User: What chemical problem does this site pose? The target is a MolR family transcriptional regulator from Massilia, possibly just one domain, and the binder is a 94-residue minibinder.

Target sequence: MKQYFFDYEEGMNRENCHPRFATLASEDFYYDGCDDFTPFGSDTGHDTLTALQDWYQHGGRDREIGSFVLGLFKEWDCPVPKDIWRAQADVIEAWLALEPLNERFLMDEWRVRVAAAFGQLRISGDIEARMLDDALLAMRFQLWFNERARTVYPAWEYADAEKARLLAMQAVLEQVRAGVGKR

Starting binder: SEEMRRQQRIGLDLLDRAEIAAREYLARVRDSKKRMRTKIIIYIVKALARRVARGNFDLEEIANIREAAELLEAGDSLPAEVLEPLTLALGPPK

Here is the predicted structure of the unmutated complex.
Amino acid sequence: MKQYFFDYEEGMNRENCHPRFATLASEDFYYDGCDDFTPFGSDTGHDTLTALQDWYQHGGRDREIGSFVLGLFKEWDCPVPKDIWRAQADVIEAWLALEPLNERFLMDEWRVRVAAAFGQLRISGDIEARMLDDALLAMRFQLWFNERARTVYPAWEYADAEKARLLAMQAVLEQVRAGVGKR
Amino acid sequence: SEEMRRQQRIGLDLLDRAEIAAREYLARVRDSKKRMRTKIIIYIVKALARRVARGNFDLEEIANIREAAELLEAGDSLPAEVLEPLTLALGPPK
């Protein structure tokens, strides 16, 4: 299968992604490198896509993407304990209370998984089944965290914009699961 | 530019030094809270290195990185006043 890579100097655009990505992720924000709410616009999301692209170029295979994700967290020395990213809300809250920065790093666990899934779609036109399940779960956690943030940060004015992005992205992943746009 | 390339090399060298110092501290500290914070600092330092390697930095960020590296080399954990500017460089909080 043909793989689609962007050139770092040129940047991401509609022409340098797989046609299935262009069809399903059709909204302009997927191509805006400055939008933190997109899969690739945050530093974490962009770093994930860049690493994923390099991994494919060095022989990475679609079915191995789970190992890529775990290897990335190891390479980055991510301090989030195993399985916290998908723990029950009370376990997550107890862990978040230990250190204020834990919230940022937990968000990275979800962002990496979502970026890996969208990145795989962008590069190869499909998403490995377990990666897709993990990304959908990470999306549900991010939606939960969006509601939590309205209470924790009541002055935060971007909560509705973030939710709209999350719902749009969730819809794309559900379409991929349903086989939409597959040849 | 040549000056930006020089500042980039300086920042990357400082971040390498910071990582080494933080790992040496982690190797000798036993307190669980200090260990947690030091692992967080290592993660931040490595994320900043990727950002600086891409050319995404300014002179104030290099100065903040220098202060952090020097404190870590002195064998101490970073106080909030030093750590906060580093985390803001990686993106705003909510």

Advisor: The site mixes acidic side chains with aromatic and aliphatic ones, so a binder has to cover greasy surface without stranding the neighbouring charges. The starting design meets it mainly with its second helix, helped by its first and fourth helices and its tail. Every structure and outcome here is predicted by computation, not measured. Each step makes swaps in the binder and is compared with the baseline, the best design so far.

User: What does Tyr43Arg+Arg54Val do in the second helix?

Advisor: It underperforms in silico. Tyr43 lies against the target's Trp76, Cys78, Pro79 and Phe105 and hydrogen-bonds to its Asp108. In an altered pose, arginine reaches the target's Asp108 and Thr44 but loses that packing. Val54 gives up salt bridges to the target's Asp43 and Asp47. Either change could be responsible.

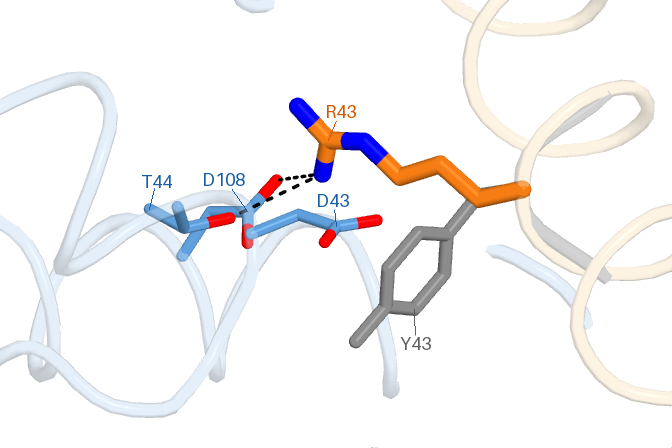
Tyr43Arg is overlaid near target Asp43, Thr44 and Asp108, with the old side chain gray, the new one orange and target residues blue. Here and below, any dashes link polar atoms that lie close in one sampled model; the discussion ignores those that don't recur across predictions.

User: And Tyr43Ser alone?

Advisor: The predicted effect is negative. The binder shifts, and serine only grazes the target's Arg104. Since neither serine nor arginine reproduces tyrosine's packing, the aromatic ring probably matters here.

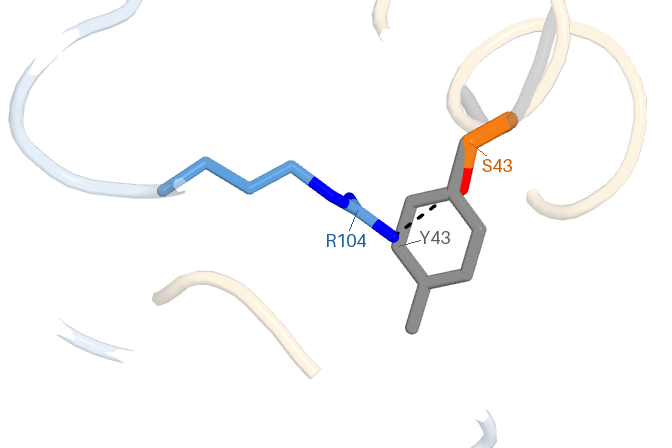
Tyr43Ser is overlaid near target Arg104.

User: How does Arg51His fare, further along that helix?

Advisor: The modelled interface deteriorates. Arginine's salt bridge to the target's Asp43 disappears and the pose changes. Histidine, shorter and mostly neutral, seems unable to stand in.

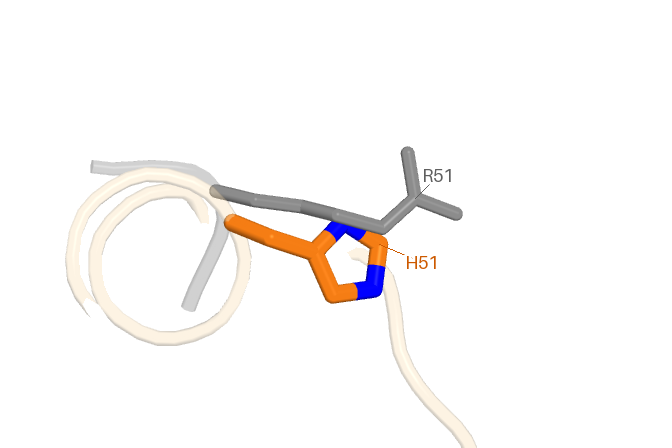
Arg51His is overlaid, with no target residue close enough to draw.

User: What about Ile40Leu+Lys94Thr, in the second helix and tail?

Advisor: That brings a large predicted loss, with no reliable placement of the binder. In the baseline, Ile40 nestles against the target's Pro79, Glu99, Leu101 and Phe105, while Lys94 rests on its Ala149, Tyr153 and Trp156 and pairs with Glu162. Altered branching or lost reach and charge could explain it.

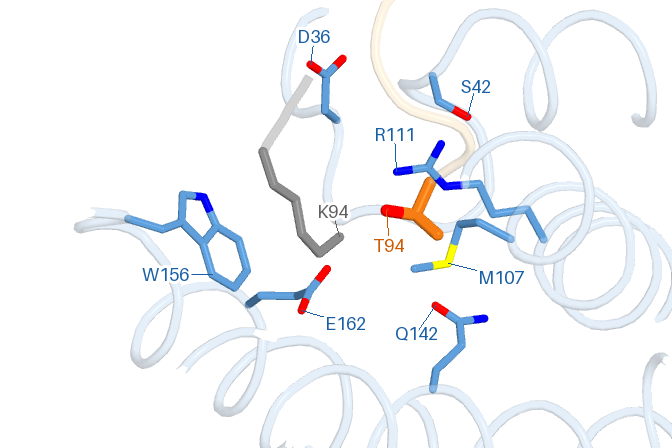
Lys94Thr is overlaid among target residues including Trp156 and Glu162.

User: And Val82Ile+Pro93Phe, in the fourth helix and tail?

Advisor: This pair outperforms in silico and becomes the baseline. Proline only skims the target's Arg104, whereas phenylalanine packs against both Glu103 and Arg104, although the binder's Lys94 loses its bridge to target Glu162. Position 82 makes no lasting contact either way. The ring's added surface is a plausible cause, but neither swap is tested alone.

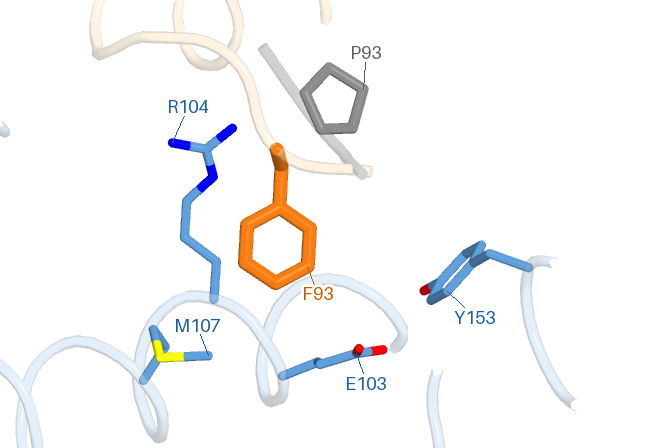
Pro93Phe is shown with target Glu103, Arg104, Met107 and Tyr153.

User: What follows from Arg50Glu+Lys94Leu?

Advisor: The predicted effect is strongly negative, and the docking becomes uncertain. Arg50, in the second helix, lies on the target's Trp76 and pairs with its Asp47, which would likely repel glutamate. Leucine also replaces a lysine resting on the target's Ala149, Tyr153 and Trp156, so the blame cannot be divided.

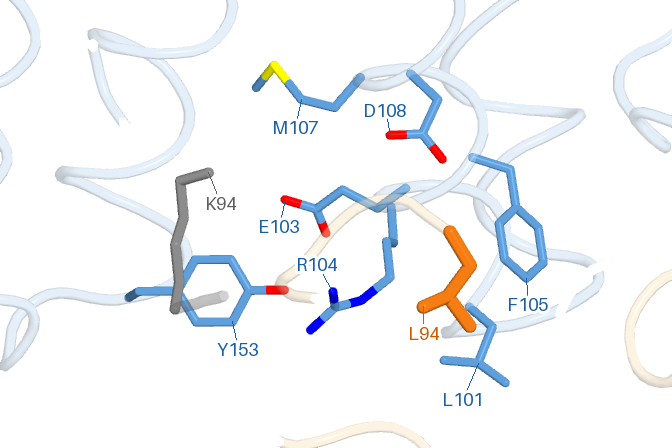
Lys94Leu is overlaid near target Glu103, Arg104, Met107 and Tyr153.

User: And Arg50Val by itself?

Advisor: It underperforms badly in silico. Valine holds neither Asp47 nor Trp76 of the target, and the binder sits differently. Removing this arginine is costly even without adding an acid, suggesting that its length and charge help anchor the helix.

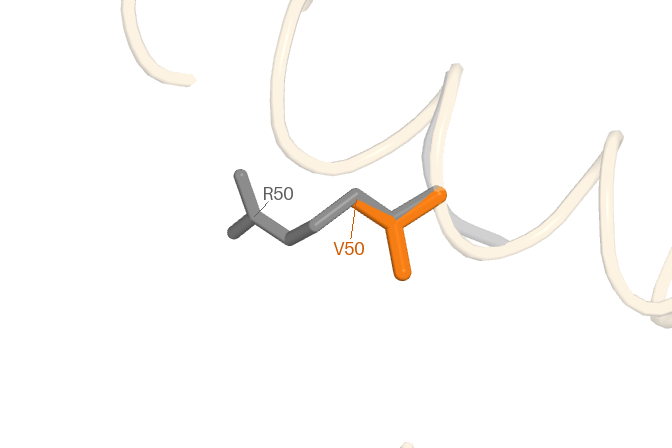
Arg50Val is overlaid, with no target residue near enough to appear.

User: What does Ala47Lys do in the same helix?

Advisor: The modelled interface improves, and the swap joins the baseline. Alanine has no stable partner, but lysine hydrogen-bonds to the target's Thr44 and forms a salt bridge with its Asp108, apparently exploiting polar groups beyond alanine's reach. Elsewhere, the binder's Met36 and Arg37 settle against target Glu99, and Lys94 moves from target Ala149 and Tyr153 to Asp36.

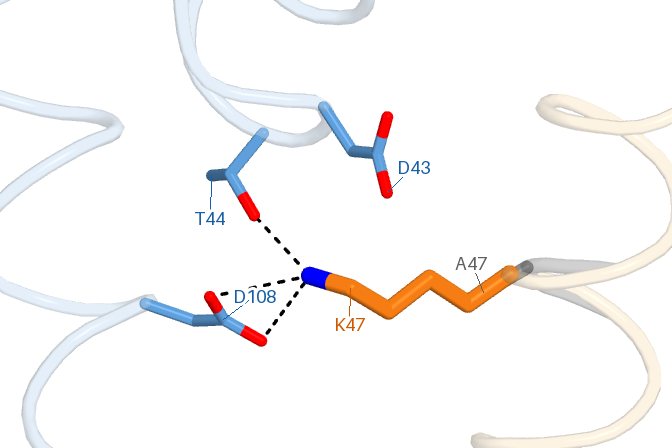
Ala47Lys is shown with target Asp43, Thr44 and Asp108.

User: How about the loop swaps Asn56Leu+Pro92Ile?

Advisor: They give a large predicted loss. Asn56 and Pro92 merely brush the target's Asp43 and Arg104, respectively; leucine grazes its His46, and isoleucine finds no lasting partner. The cost may be indirect: the binder's Arg54 loses its bridge to target Asp43, and its Glu61 comes up against that same acid, although Arg51 gains a bridge to target Asp47.

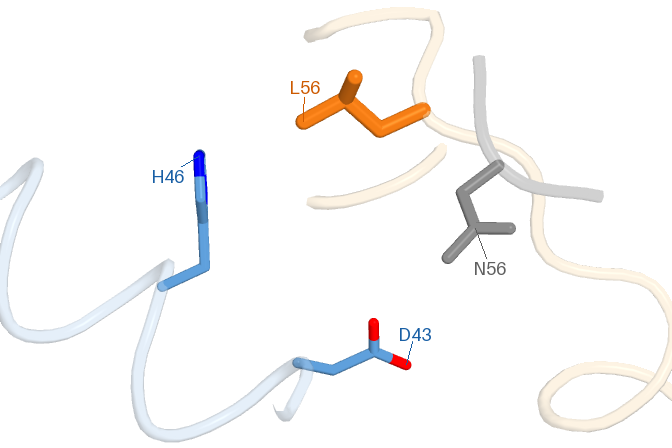
Asn56Leu is shown with target Asp43 and His46.

User: What happens with Arg50Lys+Arg51Tyr?

Advisor: The modelled interface deteriorates sharply, leaving no dependable pose. These arginines pair with the target's Asp47 and Asp43, respectively. Lysine keeps the charge but lacks arginine's broad, flat tip, and tyrosine is neutral. Either could hurt, so lysine's suitability alone remains unknown.

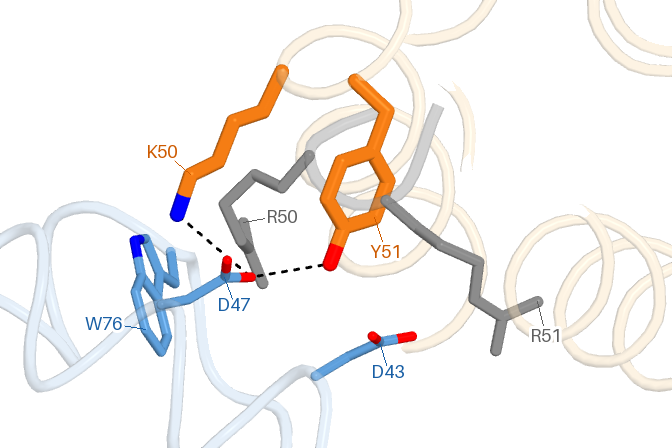
Arg50Lys+Arg51Tyr is shown with target Asp43, Asp47 and Trp76.

User: And Lys94Arg, at the tip of the tail?

Advisor: The result is a predicted loss. In this baseline, lysine packs against the target's Asp36 and Phe37 and forms a salt bridge with Asp36, near the like-charged Arg111. Arginine keeps the bridge but not the packing, and the binder's Met36 and Arg37 let go of target Glu99. New contacts from its Thr87 and Phe93 apparently do not compensate.

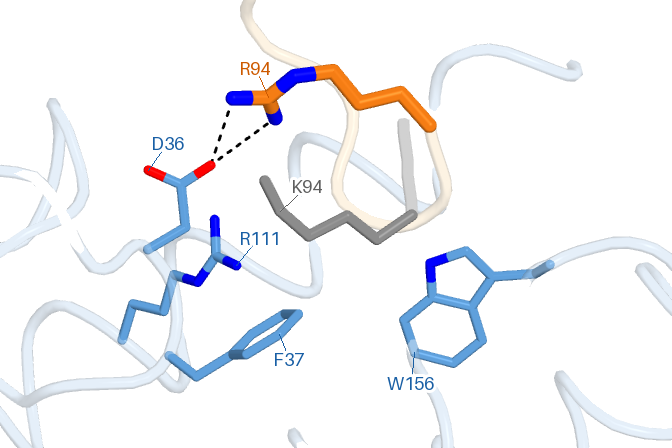
Lys94Arg is shown with target Asp36, Phe37, Arg111 and Trp156.

User: What comes of Ile42Pro+Asn56Gln?

Advisor: It underperforms heavily in silico, with no trustworthy docking. Ile42 leans on the target's Asp77, and proline could disrupt the second helix because it lacks a backbone NH. Asn56 only skims target Asp43, but its replacement may contribute too.

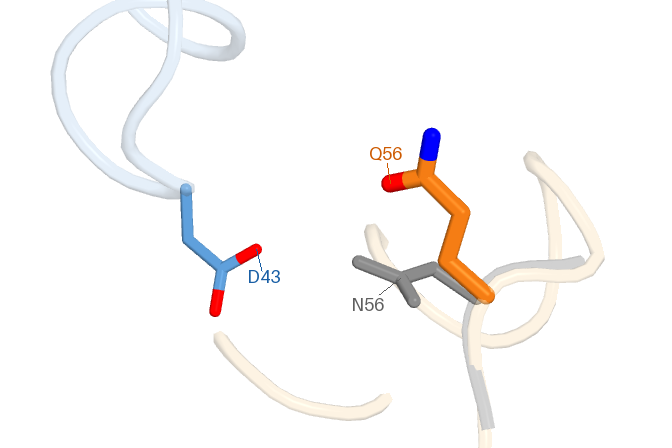
Asn56Gln is overlaid near target Asp43.

User: And Lys46Gly+Leu90Tyr, in the second and fourth helices?

Advisor: The predicted loss is large. Lys46 hydrogen-bonds to the backbone of the target's Glu75, lies on Trp76 and pairs with Asp77. Glycine surrenders all this and may loosen the helix. Tyr90 rests on target Arg104 as leucine does, while the binder's Lys94 leaves target Asp36. Glycine is the likelier culprit, though it is not isolated.

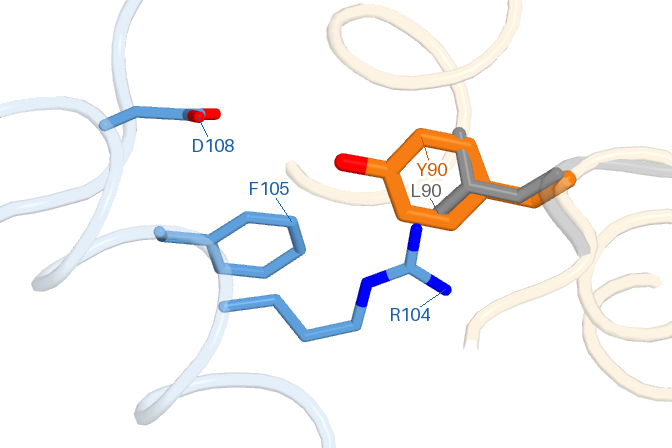
Leu90Tyr is shown with target Arg104, Phe105 and Asp108.

User: What about Arg50Asp?

Advisor: Its predicted effect is strongly negative, and no convincing pose emerges. A short acid replaces the arginine spanning the target's Asp47 and Trp76, probably adding repulsion to the loss of reach.

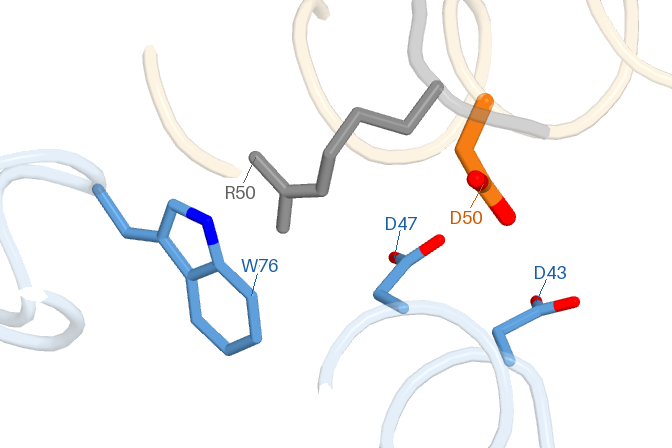
Arg50Asp is overlaid near target Asp43, Asp47 and Trp76.

User: How does Leu78Glu fare, in the loop before the fourth helix?

Advisor: It yields a predicted gain and is carried forward. Neither side chain holds onto the target, while the binder's Lys94 moves from target Asp36 back to Tyr153. The contacts offer no clear explanation.

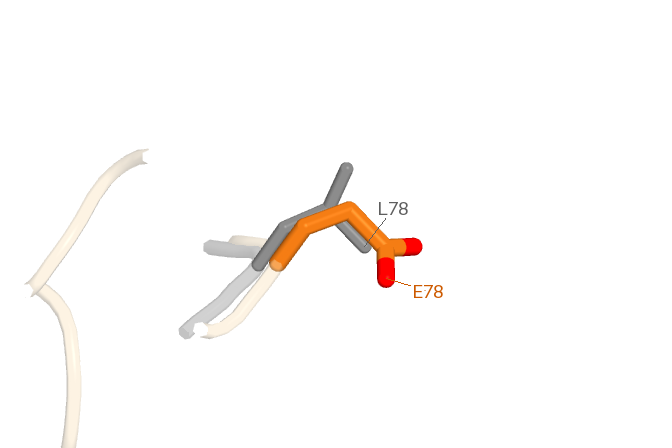
Leu78Glu is shown with no target residue within drawing range.

User: And Lys94Trp?

Advisor: The modelled interface is essentially level with the baseline, which stands. Lysine here rests on the target's Tyr153 and Trp156 and pairs with Glu162. Tryptophan gives up that bridge but extends the packing to target Glu103, Phe145 and Ala149 and hydrogen-bonds to Glu103. The binder's Arg37 also stops packing against target Glu99. Gains and losses may cancel.

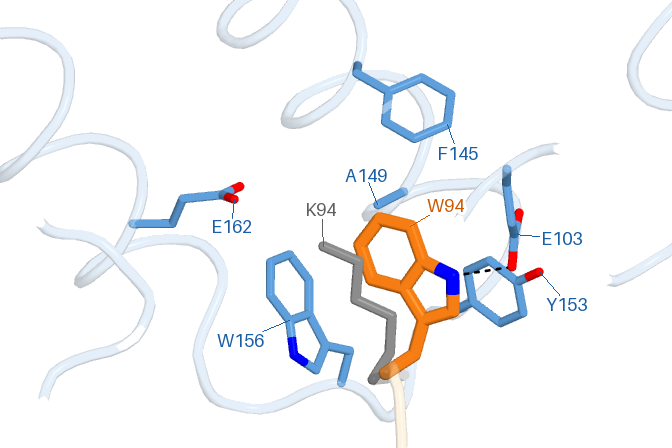
Lys94Trp is shown with target Glu103, Phe145, Ala149, Tyr153, Trp156 and Glu162.

User: Which design comes out best?

Advisor: The one carrying Ala47Lys+Leu78Glu+Val82Ile+Pro93Phe. It far outperforms the start in silico, and its interface is predicted with confidence.

Final binder: SEEMRRQQRIGLDLLDRAEIAAREYLARVRDSKKRMRTKIIIYIVKKLARRVARGNFDLEEIANIREAAELLEAGDSEPAEILEPLTLALGPFK

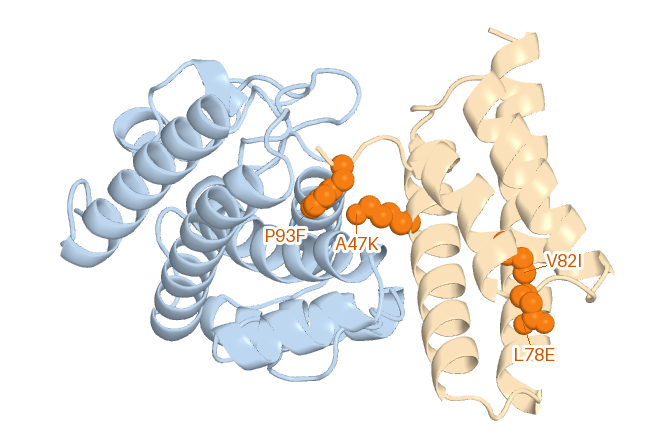
The final complex has the target in pale blue, the binder in pale orange and side chains differing from the start as orange spheres.

User: So what does this target want from a binder?

Advisor: The predictions favor a helix presenting long, positive side chains beside a hydrophobic core. Single swaps support Lys47 facing the target's Thr44 and Asp108, Arg50 facing its Asp47 and Trp76, and Arg51 facing its Asp43. The binder's Lys46 and Arg54 extend this pattern, though they are changed only in pairs.

In the core, the models favor aromatic Tyr43 against the target's Trp76, Pro79 and Phe105, with the binder's Ile40 and Ile44 alongside. In the tail, Phe93 covers target Glu103, Arg104, Met107, Phe145 and Tyr153, though its benefit is not separated from Ile82's. Binder position 94 does about equally well with lysine or tryptophan, and Glu78 helps for reasons that remain unclear.

The predictions disfavor acids or valine at binder position 50, histidine at 51, serine at 43 and arginine at 94. More tentatively, they argue against proline or glycine within the second helix, and against hydrophobic swaps at loop positions 56 and 92 together.